# Minibinder variants against a predicted ester cyclase from Mucilaginibacter

The binder covered a surface made mostly of β-strands on its target, a predicted ester cyclase from Mucilaginibacter. Valines, isoleucines and a tryptophan formed a hydrophobic patch there, flanked by charged side chains and loop residues.

Target sequence: MTAQEELNKATVLRFNREVLENGSIDAINELIAPDFINYTAPPGTPNGPQGIIDFTINMMHKALTGISVKIHDQVIENDKVVTRKTIYGTHIGNFMGVAPSNEQVAINIIDIITVKNGQYTEHWSIRDAQDMINKSTKANNR

Starting binder, 65 residues: MTDREIYKQALEKYFEIKSREQGVEPTTVKEAFKKLKMGKEEFEFVKELLEEYADVEFDDSDLYQ

Predicted starting complex, target first:
């Protein structure tokens, strides 16, 4: 792994800790490029830096408490960092249209980040949003 | 573009990178998934994503046994 790839990995680790776990707007402003594009932003929502603020600060950190991120594995290839991770929290507020359950939730994610000059420039992600719905104590009731 | 198509494109990018990392040259995401080495948790998560977002169907011959 090149020195640049090591720095790209470190940028992604900072984002996961400082932004996702801790909800730092200052870290968003530092780590997210002004021309950042989230290619997997929901239609009709902002796909730039404001979208990060909307999802992390204005929704996730208000709906979940005790947020922690577990990184399971990563692939670092040139300017791309692929991360498979789980975001944990206690569901205390309205999140993605789901009323609070007061239960532990686990959101499984694969994301792909392009890093340039220590900042996020491109993002793709796939989440299992059904984790929130499936965790509403619907056991395997078929 | 629909949410489903957006997530399918992200899965395709994921497989492009993972295949290059492992030196695999698949022609489809299903072929990539069958050839790539994955831990159990990654395998089951990615299988669910392929079924939900990429319209991939698996039979017994396709799956890790």
């Amino acid at each position: 792994m090149t020195a640049q790839e090591e720095l790209n990995k470190a940028t992604v680790l900072r984002f996961n800790r400082e932004v996702l776990e801790n909800g730092s707007i200052d870290a968003i402003n530092e780590l997210i490029a002004p021309d950042f594009i989230n290619y997997t932003a929901p239609p009709g929502t902002p796909n730039g830096p404001q979208g990060i603020i909307d999802f992390t600060i204005n929704m996730m950190h208000k709906a979940l408490t005790g947020i922690s991120v577990k990184i399971h594995d990563q692939v670092i290839e040139n300017d791309k960092v692929v991360t498979r991770k789980t975001i944990y929290g206690t569901h205390i507020g309205n999140f993605m249209g789901v009323a609070p359950s007061n239960e532990q939730v686990a959101i499984n994610i694969i994301d792909i980040i392009t890093v340039k000059n220590g900042q996020y420039t491109e993002h793709w992600s796939i989440r299992d949003a059904q984790d929130m719905i499936n965790k509403s104590t619907k056991a395997n009731n078929r | 573009m629909t949410d489903r198509e957006i997530y399918k494109q992200a899965l395709e990018k994921y497989f492009e990178i993972k295949s290059r990392e492992q030196g695999v040259e698949p022609t489809t995401v299903k072929e990539a998934f069958k050839k790539l080495k994955m831990g159990k948790e990654e395998f089951e998560f990615v299988k669910e994503l392929l079924e939900e977002y990429a319209d991939v169907e698996f039979d017994d011959s396709d799956l890790y046994q």

Binder helix 1 ran from the target loop carrying Thr40 and Pro43, across target Trp124 and Ile126, to target Val75 and Glu77. Binder helix 3 covered target Arg84, Asn108 to Ile110, and Ile126.

All structures and outcomes here were computed, and none was measured. Each candidate was built from and compared with the parent sequence, meaning the best design up to that point.

## Candidate 1: R20K/E42M

Binder Arg20, in helix 1, formed a salt bridge with target Glu77. Binder Glu42, in helix 3, lay against target Arg84, near the like charge of target Asp73. With both replaced, predicted binding was far weaker, and no reliable pose emerged. Lysine may have bridged less well, or methionine may have lost an attraction to Arg84; the two effects were not separated.

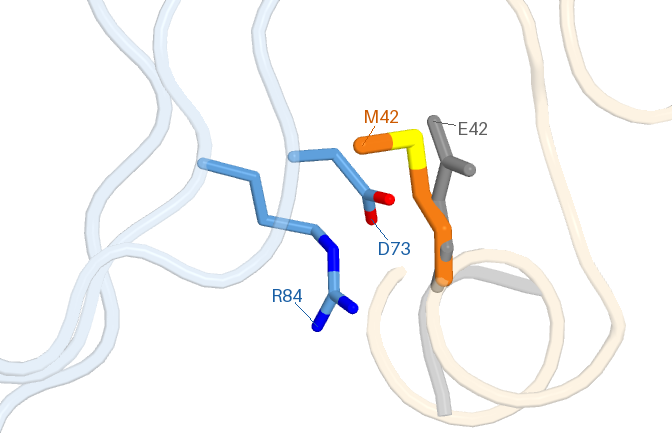
E42M beside target Asp73 and Arg84, with the old side chain in gray, the new one in orange and target residues in blue. In every panel, a dashed line is a polar contact in that particular model; some don't hold up in repeat predictions, and the text doesn't count them.

## Candidate 2: D3P/I17V

In binder helix 1, Asp3 touched target Pro43, and Ile17 rested against target Lys80 and Val82. The candidate underperformed badly in silico and could not be placed with confidence. The shorter valine may have left a gap over Val82, or proline may have disturbed the start of the helix.

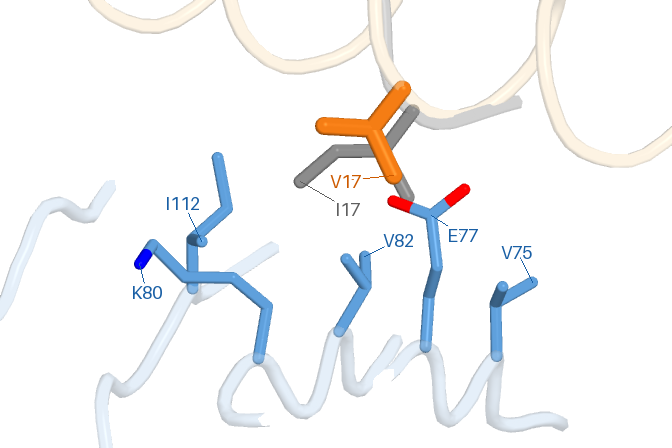
I17V laid onto the parent's pose, with target Val75, Glu77, Lys80, Val82 and Ile112.

## Candidate 3: E41W

Binder Glu41, in helix 3, only grazed target Arg84. Computed binding went down steeply with tryptophan, leaving the binding mode uncertain. So slight a contact hardly explained the loss, though a bulky neutral ring may suit the surroundings of an arginine less well than a carboxylate does.

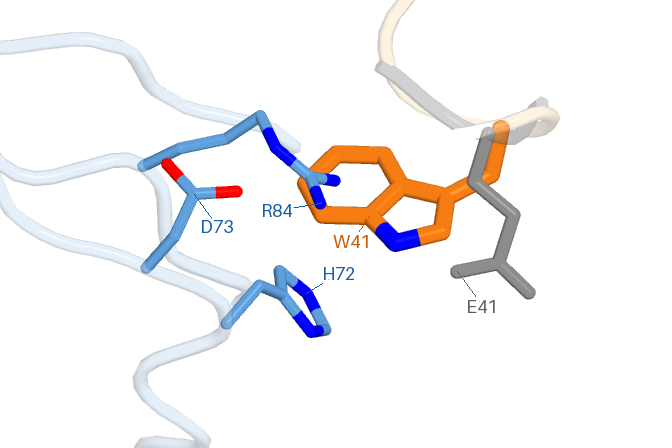
E41W overlaid on the parent's pose, near target His72, Asp73 and Arg84.

## Candidate 4: K18T

Binder Lys18, in helix 1, made marginal contact with target Val75. Threonine was predicted to impair binding severely, and no dependable complex was obtained. Its β-branched side chain is less favorable in a helix, so the cost may have come from unsettling helix 1.

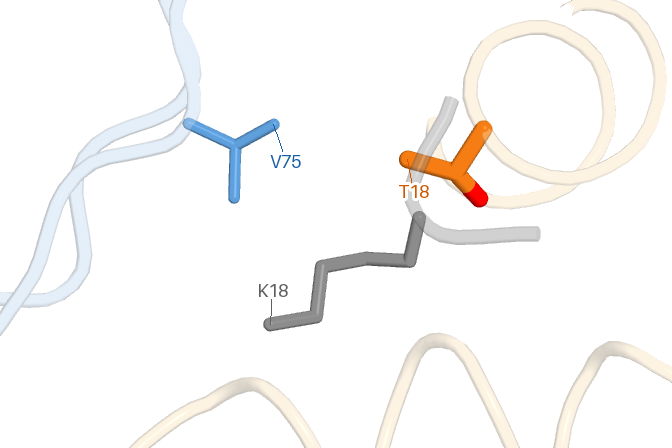
K18T next to target Val75.

## Candidate 5: Y7V

Binder Tyr7, in helix 1, leaned on target Ile126. Predicted binding was much weaker with valine, and the pose was unresolved. A small branched side chain probably could not cover the isoleucine as the broad aromatic ring had.

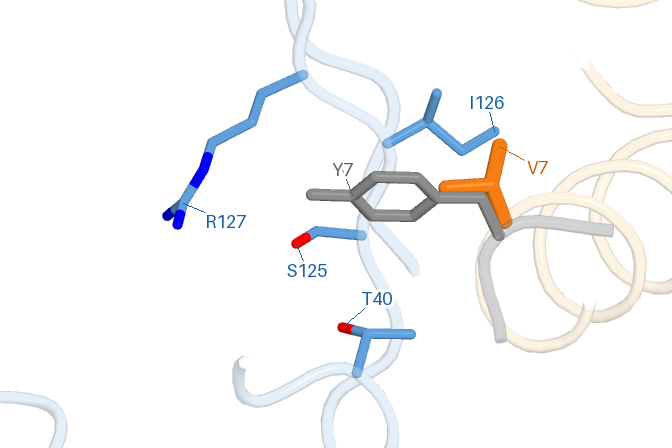
Y7V with target Thr40, Ser125, Ile126 and Arg127.

## Candidate 6: Y7H/K13Q

Along binder helix 1, Tyr7 met target Ile126, while Lys13 lay across target Ile112 and Trp124. This pair underperformed by a wide margin in silico, giving no trustworthy contacts. Histidine offers a smaller, more polar ring, and glutamine has less hydrocarbon chain than lysine, so either could have covered the hydrophobic patch less well.

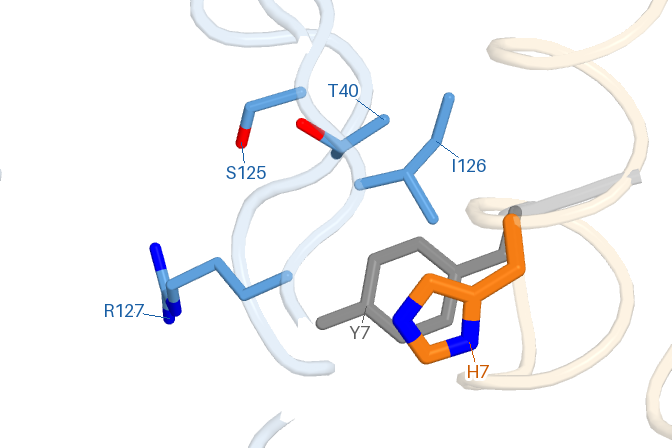
Y7H placed on the parent's pose, with target Thr40, Ser125, Ile126 and Arg127.

## Candidate 7: E42K

This mutation reversed the charge of binder Glu42, which sat against target Arg84 and close to target Asp73. Computed binding went down sharply, and the binder had no convincing placement. Although lysine could in principle pair with Asp73, the result suggested that complementing the positive Arg84 mattered more.

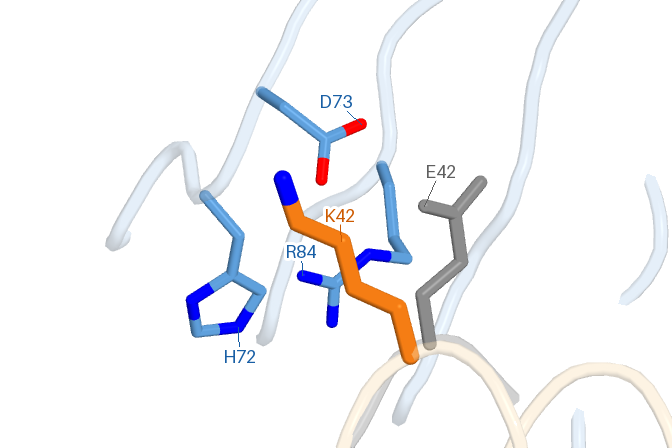
E42K superimposed on the parent's pose, among target His72, Asp73 and Arg84.

## Candidate 8: Y7V/Y14L

Two aromatic residues of binder helix 1 became aliphatic: Tyr7, on target Ile126, and Tyr14, on target Val82 and Ile110. The combination was predicted to impair binding greatly and yielded no reliable pose. Because Y7V had done the same alone, the effect of leucine at position 14 remained unknown.

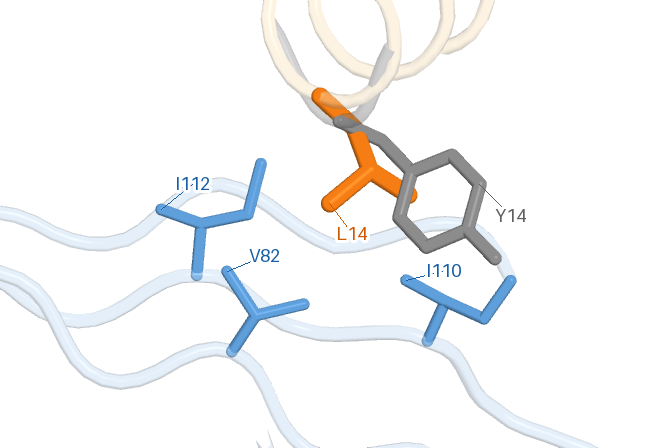
Y14L laid onto the parent's pose, with target Val82, Ile110 and Ile112.

## Candidate 9: E21K/D60E

Binder Glu21, in helix 1, touched target Val75, whereas binder Asp60 lay in a loop without lasting target contact. The candidate outperformed the starting design in silico and became the parent sequence.

Binder Lys21 kept the Val75 contact, reached target Glu77 and hydrogen-bonded to the backbone of target Ile76. Lysine can donate to a backbone carbonyl and complements a nearby glutamate. That made E21K the likelier contributor, although it was not tested apart from D60E.

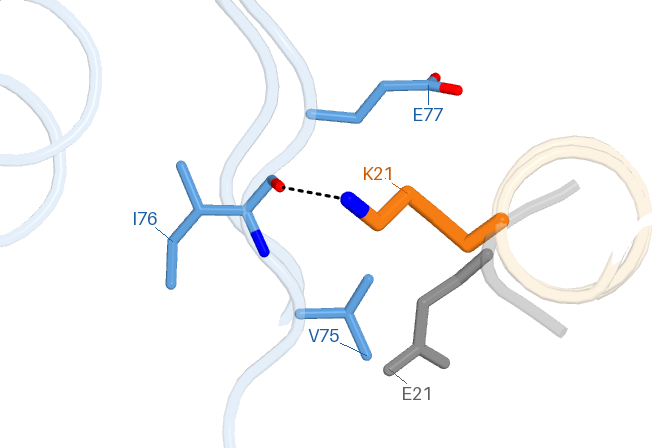
E21K alongside target Val75, Ile76 and Glu77.

## Candidate 10: Y7F/E42Q

In the new parent, binder Tyr7 contacted target Ser125 and Ile126 and hydrogen-bonded to target Arg127. Binder Glu42 remained by target Asp73 and Arg84. Predicted binding was far weaker after the two mutations.

The binder adopted a different pose. Its Phe7 touched target Thr40, Ile112 and Trp124 to Ile126, and its Gln42 hydrogen-bonded to target His72, Arg84, Thr86 and Asn108. These new contacts did not explain the loss, but removing the hydroxyl or the negative charge may have undermined the original arrangement.

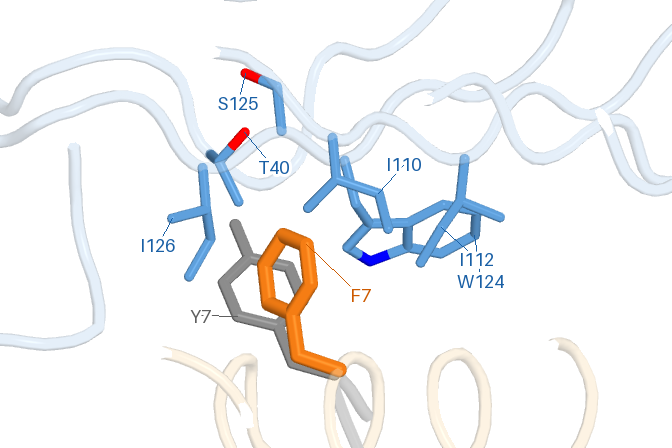
Y7F with the parent binder laid onto the new pose, showing target Thr40, Ile110, Ile112 and Trp124 to Ile126.

## Candidate 11: V29M

Binder Val29, in helix 2, had no persistent contact with the target. Methionine was predicted to improve binding and was carried forward.

Met29 also stayed off the interface. Elsewhere, binder Tyr7 lost its hydrogen bond to target Arg127, and binder Glu52 lost contact with target Ala129. The contacts did not account for the gain; better packing within the binder was one possibility.

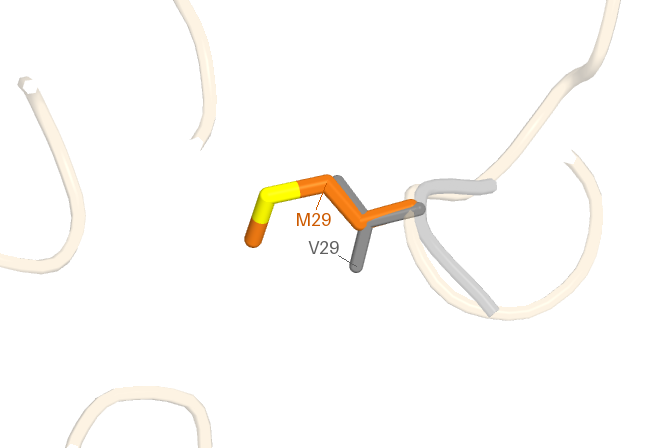
V29M, with no target residue near enough to draw.

## Candidate 12: M1I

Met1, in the binder's N-terminal loop, brushed target Pro43. Computed binding was essentially unchanged with isoleucine, and the parent sequence was retained. Ile1 touched Pro43 just as lightly, suggesting a peripheral position. The hydrogen bond from binder Tyr7 to target Arg127 returned without evident benefit.

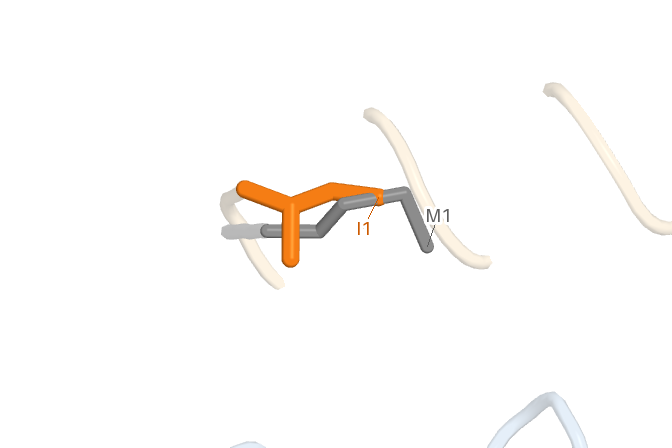
M1I, with no target residue close enough to be shown.

## Candidate 13: Y7F/L49T

Binder Tyr7 lay against target Ser125 and Ile126, and binder Leu49 met the same isoleucine from helix 3. The double mutant underperformed in silico.

Phe7 contacted target Ile126 and Arg127, and Thr49 stayed on Ile126, which gained binder Phe45 as a neighbor but lost binder Tyr53. Binder Gln9 added a hydrogen bond to the backbone of target Tyr39, and binder Glu41 a salt bridge to target Arg84. These gains apparently did not offset the missing hydroxyl, the more polar threonine, or both.

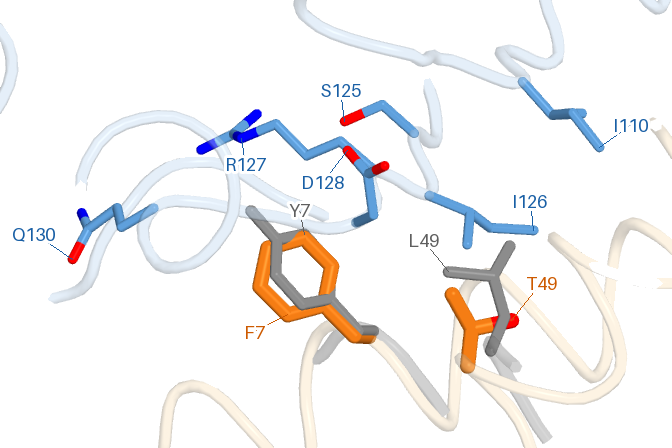
Y7F/L49T with target Ile110, Ser125 to Asp128, and Gln130.

## Candidate 14: Y14F

This mutation removed the hydroxyl from binder Tyr14, which covered target Val82 and Ile110. Predicted binding stayed about level, so the mutation was not kept. Phe14 held both contacts, implying that the ring did the work on this nonpolar surface.

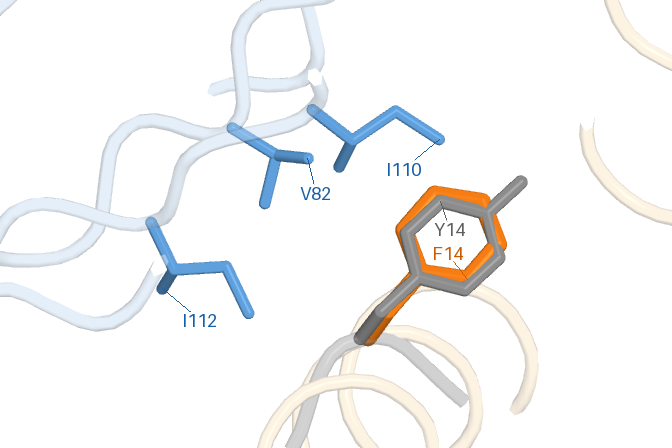
Y14F over target Val82, Ile110 and Ile112.

## Candidate 15: D3E/L63E

Binder Asp3 by now only skimmed target Pro43, and binder Leu63 sat in a loop with no stable target contact. Computed binding went up, and both mutations entered the parent sequence.

Neither glutamate engaged the target consistently, so the interface offered no explanation. Glutamate favors helices more than aspartate and tolerates solvent better than leucine, and either property might have helped the binder itself.

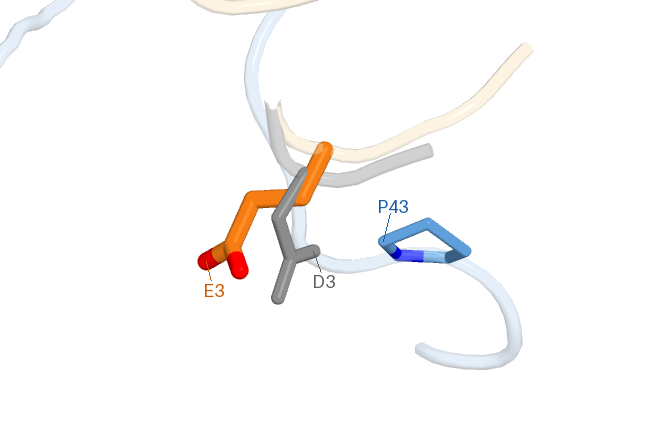
D3E near target Pro43.

## Candidate 16: V46W/E52N

In binder helix 3, Val46 lightly touched target Ile110, while Glu52 had no regular partner on the target. These mutations were predicted to impair binding heavily.

Trp46 pressed against target Arg84 and Ile110, Asn52 stayed unengaged, and binder Ile6 lost contact with target Pro43. The large indole may have altered how the binder sat, although asparagine could also have weakened the helix.

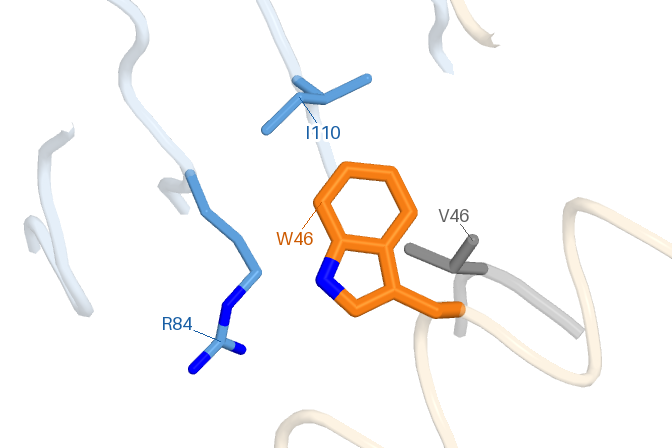
V46W beside target Arg84 and Ile110.

## Candidate 17: E41Q/E42D

Binder Glu41 was at the fringe of target Arg84, and binder Glu42 lay against that arginine, close to target Asp73. Predicted binding was weaker for this pair.

Gln41 still only grazed Arg84, while Asp42 formed a salt bridge with it and remained near Asp73. The new bridge was evidently not enough. Losing a negative charge at position 41 or placing a poorer helix former at position 42 may have outweighed it.

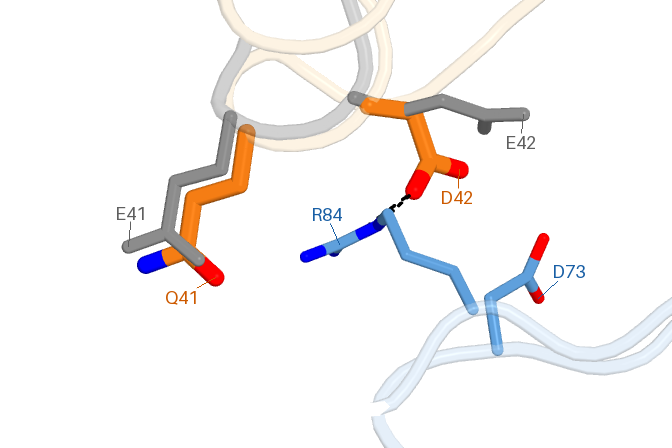
E41Q/E42D with target Asp73 and Arg84.

## Candidate 18: L49P

Binder Leu49, which rested on target Ile126 from helix 3, became proline. The candidate performed about as well as the parent in silico and was not adopted.

Pro49 still touched Ile126. Binder Tyr14 and Phe45 gained contact with that isoleucine as binder Tyr7 and Ala10 lost it, and binder Lys18 left target Val75. Proline usually disrupts helices, so the rearranged contacts may have compensated.

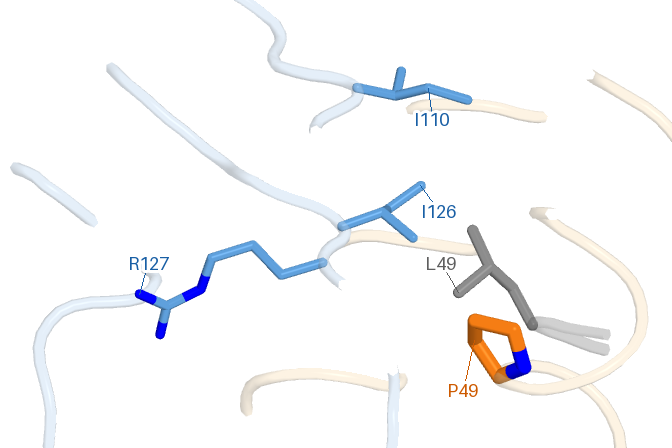
L49P with target Ile110, Ile126 and Arg127.

## Final design: D3E/E21K/V29M/D60E/L63E

The best design was candidate 15, which also carried the mutations of candidates 9 and 11. It far outperformed the start in silico, and its interface was predicted with confidence.

Final sequence: MTEREIYKQALEKYFEIKSRKQGVEPTTMKEAFKKLKMGKEEFEFVKELLEEYADVEFDESDEYQ

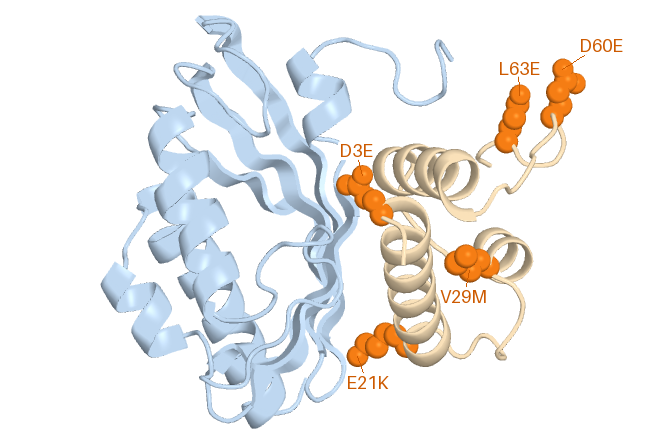
The whole final complex, with the target in pale blue, the binder in pale orange and side chains that differ from the start as orange spheres.

## What the predictions favor on this target

The predictions favored broad nonpolar coverage of the target's strands. Binder Tyr7, Ala10, Leu11, Leu49 and Tyr53 surrounded target Ile126. Binder Lys13, Tyr14, Ile17 and Phe45 together covered target Trp124, Ile112, Val82 and Ile110, and binder Ile6 met the target loop at Thr40 and Pro43. Tyrosine fared best at position 7, though only valine was tested there alone. Position 14 accepted tyrosine or phenylalanine, and position 49 tolerated proline.

Around that patch, the favored charges complemented the target: binder Arg20 against target Glu77, binder Lys21 at the backbone of target Ile76, and binder Glu42 beside target Arg84, despite nearby Asp73. Of the retained mutations, only E21K made steady target contact, so positions away from the interface also appeared to matter.

Single mutations argued against valine at binder position 7, threonine at 18, tryptophan at 41 and a positive charge at 42. Paired mutations cautioned, less directly, against shortening binder Lys13, Ile17 or Arg20, replacing Glu42 with a neutral or shorter residue, and adding bulk at position 46.